The target was a STAS domain-containing protein from Magnetospirillum, and the chain used here may be only one domain of it. STAS domains are named after sulfate transporters and anti-sigma factor antagonists. The binder was a nanobody, numbered sequentially along the chain shown. All structures and all effects on binding described here were computed by a structure prediction model; they are reasonable guesses, not measurements.

Target sequence: MDGGIVICLTGRVDYAAVGSFTSIIETAQELSPKRLLVDMTQVSGIDSVGFGLMIMLREALPTAQIVLSGAEGVAKRLLGLFDASSLFEIRE

Starting nanobody sequence: QVQLVESGGGVVQAGGSLRLSCAASGSISGISTLAWYRQAPGNVRRLVAAIDVRDDSTNYEDSVRGRFTISRDNAENTVSLQMNSLKPEDTAIYYCNVSFGSPNYRYVIQSWGQGTQVTVSS

The predicted pose of the binder on its target:
Amino acid sequence: MDGGIVICLTGRVDYAAVGSFTSIIETAQELSPKRLLVDMTQVSGIDSVGFGLMIMLREALPTAQIVLSGAEGVAKRLLGLFDASSLFEIRE
Amino acid sequence: QVQLVESGGGVVQAGGSLRLSCAASGSISGISTLAWYRQAPGNVRRLVAAIDVRDDSTNYEDSVRGRFTISRDNAENTVSLQMNSLKPEDTAIYYCNVSFGSPNYRYVIQSWGQGTQVTVSS
Repeated sequence: MDGGIVICLTGRVDYAAVGSFTSIIETAQELSPKRLLVDMTQVSGIDSVGFGLMIMLREALPTAQIVLSGAEGVAKRLLGLFDASSLFEIRE
Repeated sequence: QVQLVESGGGVVQAGGSLRLSCAASGSISGISTLAWYRQAPGNVRRLVAAIDVRDDSTNYEDSVRGRFTISRDNAENTVSLQMNSLKPEDTAIYYCNVSFGSPNYRYVIQSWGQGTQVTVSS
């Protein structure tokens, strides 16, 4: 894409992901991107704890454009339920 | 912020050579892997070659093994791809890629360059 950073998520984004996701947030903060794409094409599920981790990412990078891309099925529906578009740009 | 700038692409006859370069700048500490990918029209972007910055171990797609060589210059934060014995099927947009952190994590951070066109004519 255009030189921004991409976070590639694989598998479930839930309580079990807290350690790995927190590490990703710390690294993203060090990189201080203006634009960040979160590639969710390999995400198999997300729950309320997992969405909480996404909110932490949003808060950790308050000036960055954050795009959620590629969510399908249950993950896409749950992003809608959580009103993710109020915090993130959503792309297919 | 990290920025990747590719150069060295162009048009070359089959059997010829090109050298691609990618300069990384900005927040580049923590890079674990430097790589080249390519994407031909109508195809997915695929790995061509990668180099691990800790031990300089390399990995190549089978179709380029023996013809392409990835290398890096730590002092200038540059990764290069020497492409020899080029074939028409090597025609693609070539992208520089860096990965941060351990490649074994389920969650990986990557940064991509803008791409440089390589066209190999018969």

The site on the target combined a strand (Ile5 to Leu9), the loop after it (Thr10 to Val13), a helix whose face included Ala17, Ser20, Phe21, Ile24 and Thr27, and the nearby Leu31. It was largely greasy, with exposed strand backbone available for pairing. In the starting model, the binder's CDR3 lay along that strand: Val108 and Gln110 formed backbone hydrogen bonds with target Cys8 and Val6, while Tyr107 and Ile109 packed against strand and helix. Binder Ser27 and Phe100 touched target Leu31. This was the first working design, and each mutant below was compared with the working design of its moment.

## Mutant 1: Arg106 and Tyr107

The substitutions were phenylalanine in place of Arg106 and arginine in place of Tyr107. Arg106 had hydrogen-bonded to the backbone of target Thr10. Tyr107 had packed on target Leu9, Ala17, Ser20, Phe21 and Ile24 and hydrogen-bonded to the backbone of Arg12. The double mutant was predicted to be a much looser binder of the target, and the working design was kept. Neither new side chain could be placed reliably. A likely reason is that a charged arginine suits the greasy patch under position 107 poorly, though the pair was not separated.

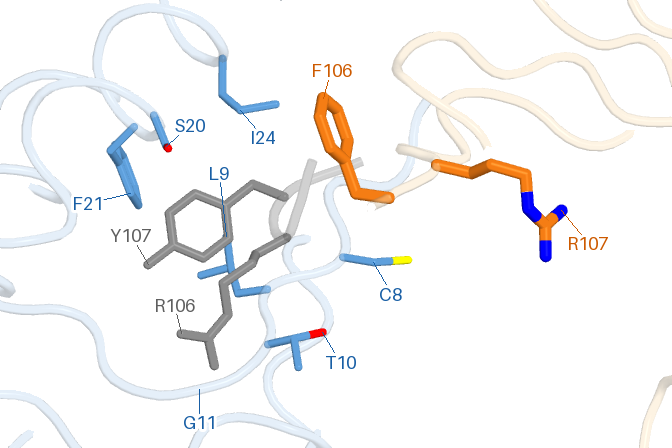
Phenylalanine in place of Arg106 and arginine in place of Tyr107, laid onto the earlier pose near target Cys8, Leu9, Thr10, Gly11, Ser20, Phe21 and Ile24, with old side chains gray, new ones orange and target residues blue. In every panel, a dashed line is a polar contact in that particular model; the text goes by what most predictions agree on, which may be fewer bonds.

## Mutant 2: Tyr107 and Ile109

Arginine in place of Tyr107 was combined with leucine in place of Ile109. Tyr107 made the contacts just described; Ile109 had packed on target Ile5, Ile7, Ile24, Thr27 and Ala28. After these substitutions, the predicted affinity for the target was far lower, and the working design stood. The model gave no dependable position for either side chain. Leucine is as greasy as isoleucine, so the charge at 107 is the more likely problem, but this mutant alone could not show it.

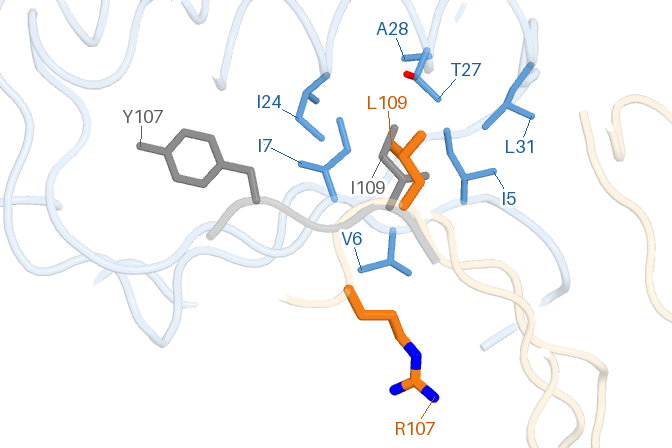
Arginine in place of Tyr107 and leucine in place of Ile109, laid onto the earlier pose near target Ile5, Val6, Ile7, Ile24, Thr27, Ala28 and Leu31.

## Mutant 3: Tyr107

Serine in place of Tyr107 was tested alone, removing the aromatic ring that had packed between the target's strand and helix. Binding-wise, the serine variant was predicted to be impaired, and the working design was retained. Serine's contacts could not be assigned with confidence. Its small, polar side chain probably cannot replace the packing surface of tyrosine.

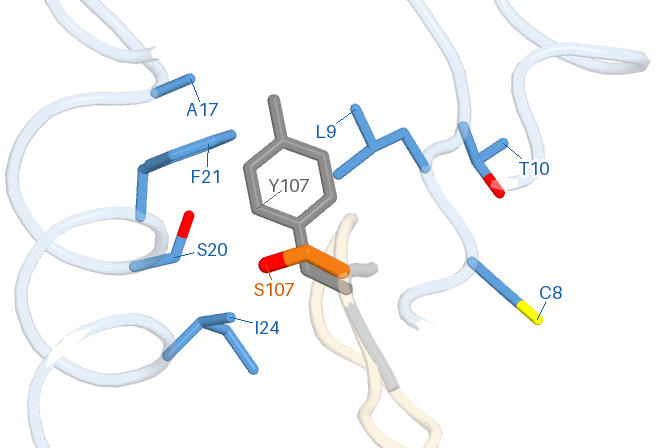
Serine in place of Tyr107, near target Cys8, Leu9, Thr10, Ala17, Ser20, Phe21 and Ile24.

## Mutant 4: Phe100 and Ile109

Tyrosine was placed at two positions, in place of Phe100 and in place of Ile109. Phe100 had packed on target Leu31, and Ile109 on the greasy strand and helix residues Ile5, Ile7 and Ile24, along with Thr27 and Ala28. The pair was evaluated for its effect on binding to the target, and the computed call was strongly unfavorable; the working design was unchanged. The new contacts were unresolved. The larger, more polar ring at 109 may have fitted badly, but the two substitutions were not tested apart.

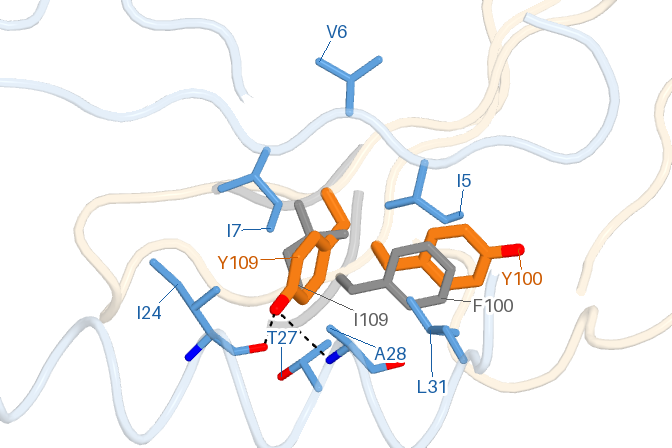
Tyrosine in place of Phe100 and of Ile109, near target Ile5, Val6, Ile7, Ile24, Thr27, Ala28 and Leu31.

## Mutant 5: Arg106 and Tyr107

Lysine in place of Arg106 was paired with tryptophan in place of Tyr107. The originals had supplied hydrogen bonds to the backbone of target Thr10 and Arg12, plus the aromatic packing at 107. The double mutant was predicted to be no different from the working design in binding, and was not carried forward. Lys106 made only slight contact with Thr10. Trp107 kept the tyrosine's packing, added Val13 and hydrogen-bonded to Thr10, while binder Tyr105 gained contacts with target Gly19, Ser20 and Ser23. The preserved aromatic packing probably offset the weaker contact at 106.

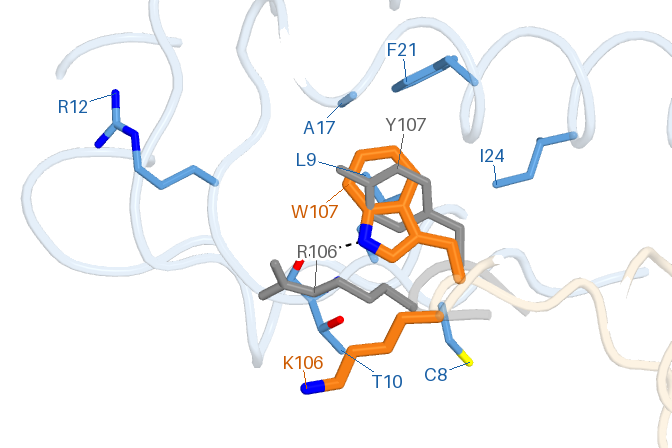
Lysine in place of Arg106 and tryptophan in place of Tyr107, near target Cys8, Leu9, Thr10, Arg12, Ala17, Phe21 and Ile24.

## Mutant 6: Arg106 and Val108

Valine in place of Arg106 was combined with leucine in place of Val108. Arg106 had hydrogen-bonded to the Thr10 backbone, and Val108 had paired with Cys8 through backbone alone. The double mutant was predicted to yield a looser binder of the target, leaving the working design in place. No firm contacts were modelled for either new residue. Valine cannot make the arginine's side-chain hydrogen bond, which may explain part of the loss; the share due to Leu108 is unknown.

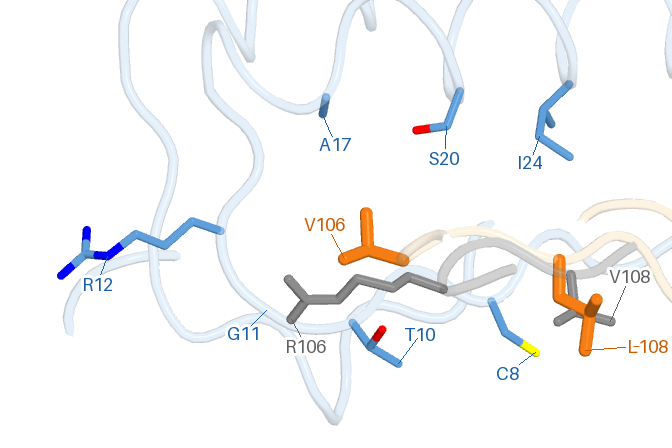
Valine in place of Arg106 and leucine in place of Val108, near target Cys8, Thr10, Gly11, Arg12, Ala17, Ser20 and Ile24.

## Mutant 7: Gln110

Leucine in place of Gln110 was a single substitution at a residue that had paired with target Val6, backbone to backbone. After it, the predicted affinity for the target was much lower, and the working design was kept. The leucine's position was uncertain. Because the original contact did not involve the side chain, the contacts do not explain the size of the loss.

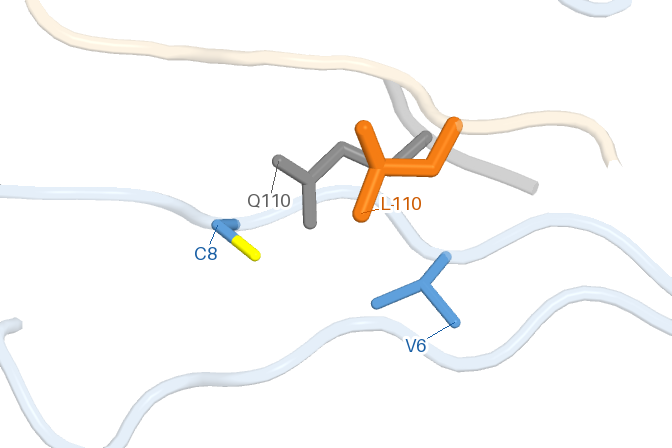
Leucine in place of Gln110, near target Val6 and Cys8.

## Mutant 8: Tyr107 and Ile109

Tryptophan in place of Tyr107 was joined by glutamine in place of Ile109. Both original residues had packed on the greasy strand and helix surface. Binding-wise, the double mutant was predicted to be severely impaired, and the working design stood. Neither residue settled into a trustworthy position. Since tryptophan at 107 had been tolerated alongside Lys106, polar glutamine in a greasy setting is the likelier cause, though not an isolated one.

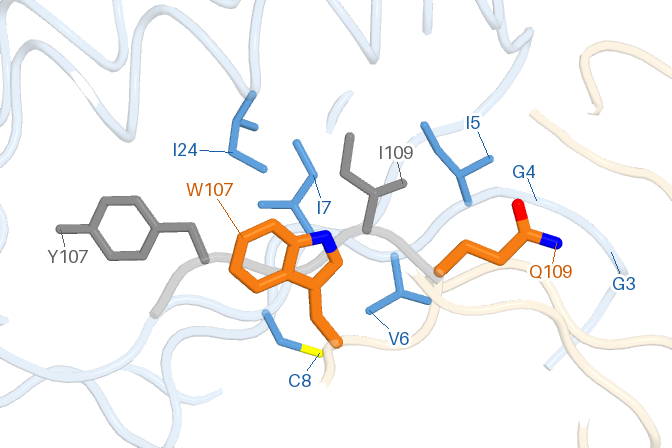
Tryptophan in place of Tyr107 and glutamine in place of Ile109, laid onto the earlier pose near target Gly3, Gly4, Ile5, Val6, Ile7, Cys8 and Ile24.

## Mutant 9: Ser111

Tyrosine in place of Ser111 replaced a small residue that had hydrogen-bonded to the backbone of target Gly4. The substitution was evaluated for its effect on binding to the target, and the computed call was neutral; it was not carried forward. Tyr111 packed on target Gly3, Gly4, Ile5 and Leu31, and binder Ile28 and Ser29 gained contacts with Leu31 and Glu30. Binder Gln1 and Ser27, however, lost theirs with Leu31. The gains and losses plausibly cancelled.

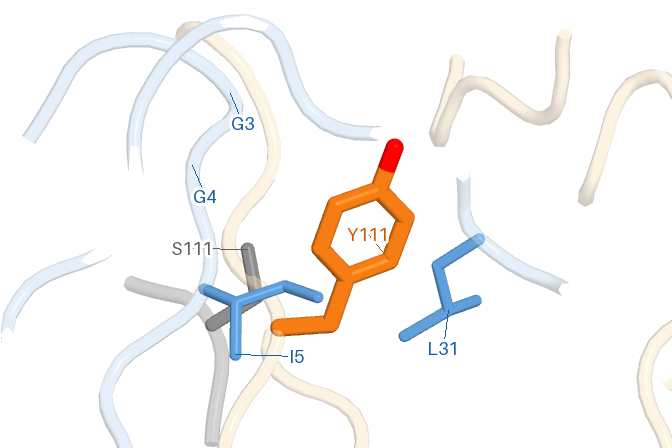
Tyrosine in place of Ser111, near target Gly3, Gly4, Ile5 and Leu31.

## Mutant 10: Val108

Threonine in place of Val108 changed a residue whose listed contact was the backbone pairing with target Cys8. The threonine variant was predicted to be a stronger binder than the working design, and it became the new working design. Thr108 kept the same pairing with Cys8, and no other contact changed. The contacts therefore do not explain the gain.

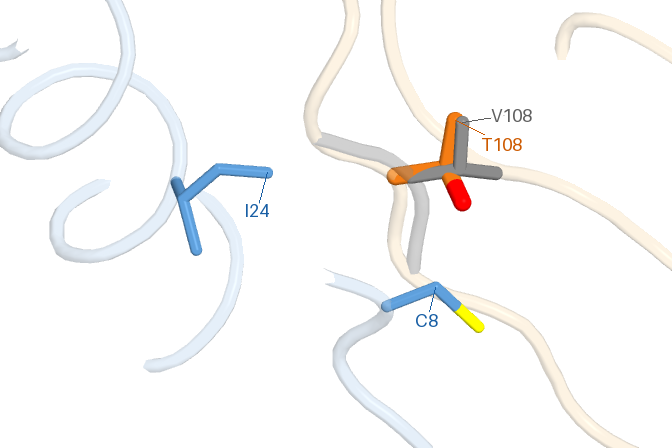
Threonine in place of Val108, near target Cys8 and Ile24.

## Mutant 11: Ser27 and Phe100

Glutamate in place of Ser27 was combined with tryptophan in place of Phe100. Both original residues had packed on target Leu31. The double mutant was predicted to yield a tighter binder of the target, and both substitutions were carried forward. Glu27 still packed on Leu31, while Trp100 touched both Leu31 and Thr27. The larger aromatic surface of tryptophan may have helped, but the contribution of Glu27 was not separated.

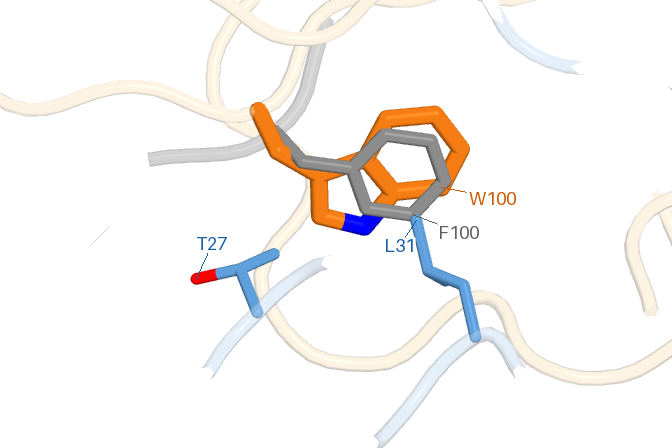
Tryptophan in place of Phe100, made together with glutamate in place of Ser27, near target Thr27 and Leu31.

## Mutant 12: Thr108 and Gln110

Phenylalanine in place of Thr108 was paired with leucine in place of Gln110. Thr108 had paired with target Cys8 through backbone; Gln110 had done so with Val6 and also packed on Cys8. After these substitutions, the predicted affinity for the target was lower, and the working design was kept. Phe108 now paired with Val6, and Leu110 with Gly4, so the binder's strand had shifted along the target's. The two greasy side chains may have favored this altered alignment, but which one mattered is unresolved.

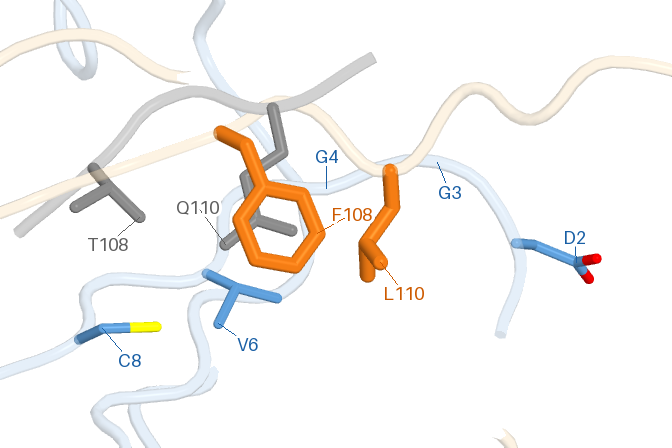
Phenylalanine in place of Thr108 and leucine in place of Gln110, with the old binder laid onto the new pose near target Asp2, Gly3, Gly4, Val6 and Cys8.

## Mutant 13: Arg106 and Tyr107

Glycine in place of Arg106 accompanied arginine in place of Tyr107. In the working design, Arg106 packed on target Thr10 and paired with it through backbone, while Tyr107 kept its packing and its hydrogen bond to the Arg12 backbone. Binding-wise, the double mutant was predicted to be badly impaired, and the working design was unchanged. Gly106 still hydrogen-bonded to Thr10. Arg107 touched the same residues as the tyrosine and added a hydrogen bond to Ser20. Contacts alone thus fail to account for the loss; burying arginine's charge against greasy residues is a plausible cost.

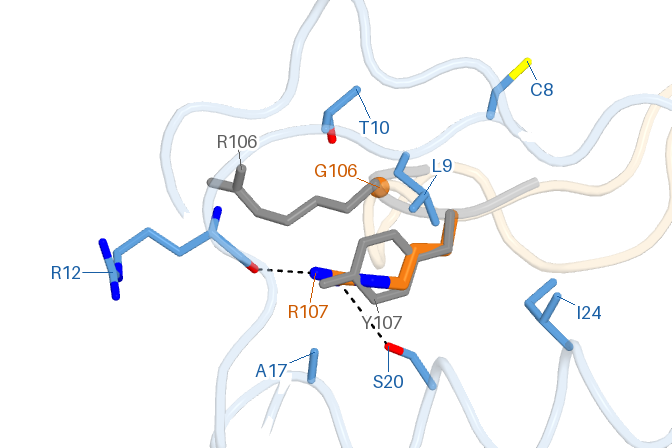
Glycine in place of Arg106 and arginine in place of Tyr107, near target Cys8, Leu9, Thr10, Arg12, Ala17, Ser20 and Ile24.

## Mutant 14: Ile109 and Gln110

Alanine in place of Ile109 was combined with histidine in place of Gln110. Ile109 had packed on target Ile5, Ile24, Thr27 and Ala28; Gln110 had paired with Val6 and packed on Cys8. The pair was evaluated for its effect on binding to the target, and the computed call was favorable. Both substitutions entered the working design. Ala109 made only light contact, and His110 kept the Val6 pairing. Trp100 now reached Ile5, and Tyr105 packed on Gly19 and Ser20, although Tyr107 lost its contacts with Arg12 and Ala17. The smaller alanine may have made room for Trp100.

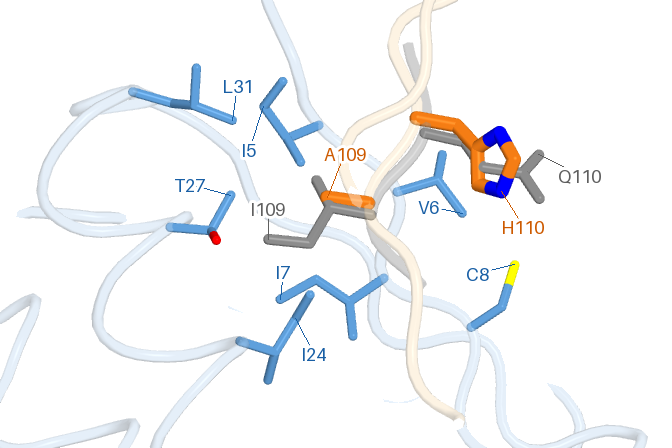
Alanine in place of Ile109 and histidine in place of Gln110, near target Ile5, Val6, Ile7, Cys8, Ile24, Thr27 and Leu31.

## Mutant 15: Arg106 and Thr108

Tyrosine in place of Arg106 was combined with valine in place of Thr108, the latter restoring the starting residue. The Arg106 side chain had hydrogen-bonded to the backbone of target Thr10 and Arg12, and its own backbone to Ser20; Thr108 had paired with Cys8. The double mutant was predicted to be a far weaker binder than the working design, which was kept. The new contacts could not be read reliably. Loss of arginine's charged, hydrogen-bonding side chain is a plausible cause, but the pair was not split.

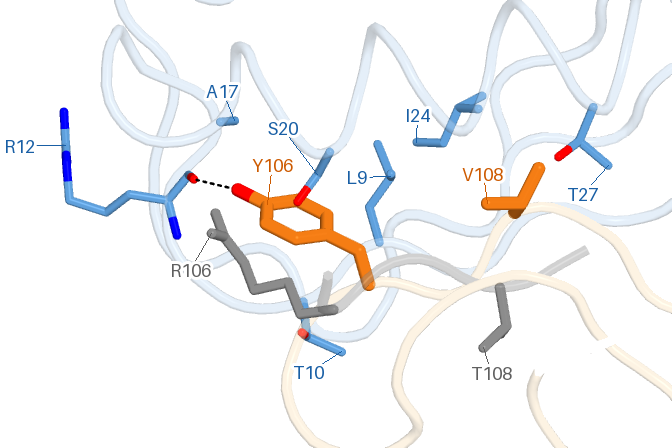
Tyrosine in place of Arg106 and valine in place of Thr108, near target Leu9, Thr10, Arg12, Ala17, Ser20, Ile24 and Thr27.

## Mutant 16: Ala109

Isoleucine in place of Ala109 reversed one earlier substitution while leaving His110 present. Ala109 had only grazed the target's strand and helix. The single mutant was predicted to yield a looser binder of the target, and Ala109 was retained. Ile109 regained its packing on Ile5, Ile7, Ile24, Thr27 and Ala28, and Tyr107 recovered its contacts with Arg12 and Ala17. In exchange, Trp100 lost Ile5, Tyr105 lost Gly19 and Gln1 lost Lys34. The bulkier side chain probably disturbed these surrounding contacts.

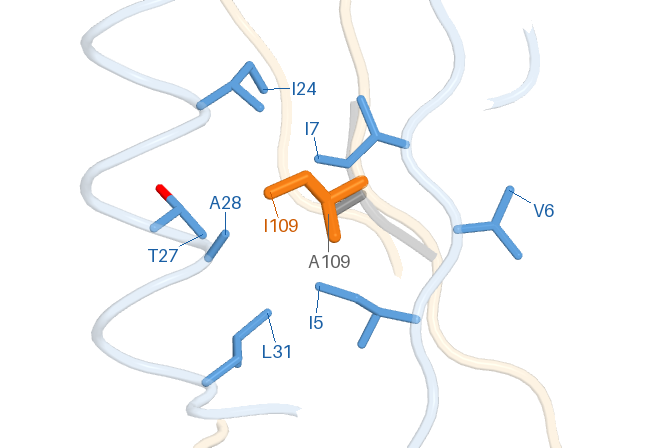
Isoleucine in place of Ala109, near target Ile5, Val6, Ile7, Ile24, Thr27, Ala28 and Leu31.

## Mutant 17: Ser102 and Tyr107

Asparagine in place of Ser102 was joined by arginine in place of Tyr107. Ser102 had no steady contact with the target, whereas Tyr107 packed on Leu9, Ser20, Phe21 and Ile24. After these substitutions, the predicted affinity for the target was far lower, and the working design stood. Neither new residue was placed convincingly. The replacement of an aromatic ring by a charged chain at 107 is the likelier cause, given that Ser102 had little to lose.

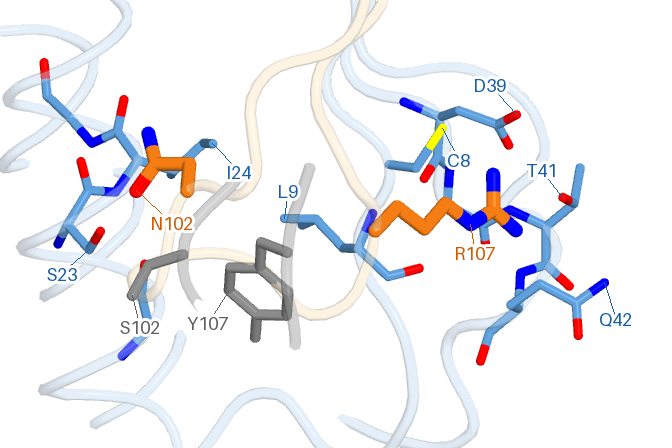
Asparagine in place of Ser102 and arginine in place of Tyr107, laid onto the earlier pose near target Cys8, Leu9, Ser20, Ser23, Ile24, Ile25, Asp39, Met40, Thr41 and Gln42.

## Mutant 18: Glu27 and His110

Serine in place of Glu27 was combined with tyrosine in place of His110. Glu27 had packed on target Leu31, and His110 had paired with Val6 through backbone. Binding-wise, the double mutant was predicted to be greatly impaired, and the working design was kept. Ser27 still touched Leu31, and Tyr110 kept the Val6 pairing while also packing on that residue. Trp100, however, lost Thr27, and Tyr105 lost Gly19 and Ser20. The bulk of tyrosine may have disturbed the neighboring loop, but the effect of losing Glu27 was not separated.

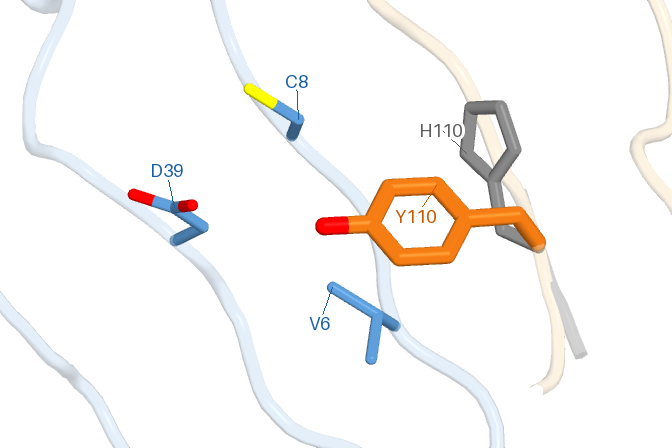
Tyrosine in place of His110, made together with serine in place of Glu27, near target Val6, Cys8 and Asp39.

## The final design and what the target favors

The best design overall was the one formed at mutant 14, carrying Glu27, Trp100, Thr108, Ala109 and His110. It was predicted to bind far more strongly than the starting nanobody.

Final nanobody sequence: QVQLVESGGGVVQAGGSLRLSCAASGEISGISTLAWYRQAPGNVRRLVAAIDVRDDSTNYEDSVRGRFTISRDNAENTVSLQMNSLKPEDTAIYYCNVSWGSPNYRYTAHSWGQGTQVTVSS

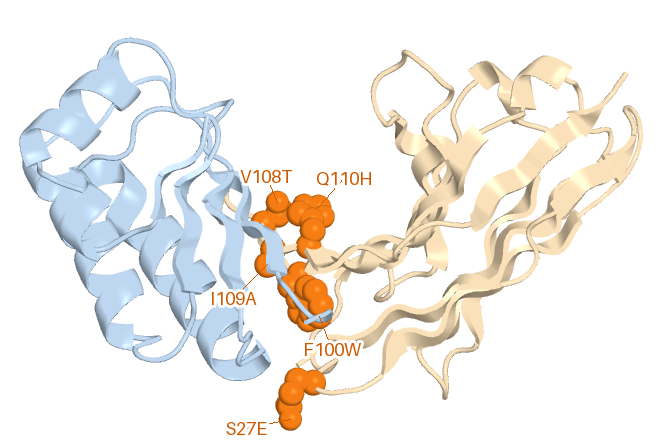
The whole final complex, with the target pale blue, the binder pale orange and the side chains that differ from the start shown as orange spheres.

The predictions favor a CDR3 that pairs with the target's strand through the backbone of positions 108 and 110 and packs aromatic side chains around it. Position 107 called for an aromatic residue facing Leu9, Phe21 and Ile24. Serine alone was worse, tryptophan was tolerated alongside Lys106, and arginine fared far worse in every pairing tried, though never tested alone. Position 106 was best left as arginine, near the backbone of Thr10 and Arg12; lysine was tolerated with Trp107, while the other replacements appeared only in losing pairs.

At 108, threonine was favored over valine, and larger greasy residues appeared only in weaker pairs. At 109, small, nonpolar alanine was favored over isoleucine once His110 was present. At 110, histidine arrived in a favorable pair; leucine was clearly unfavorable in the starting design, and tyrosine fell in a losing pair. Tryptophan at 100, reaching Leu31, Thr27 and Ile5, was favored together with Glu27, whose own value remains open. Position 111 accepted serine or tyrosine equally. The predictions advise against charge at 107 and against bulk at 109 in the final setting. They also caution against judging a substitution by its own contacts alone, since several mutants kept or gained contacts and were still predicted to bind less well.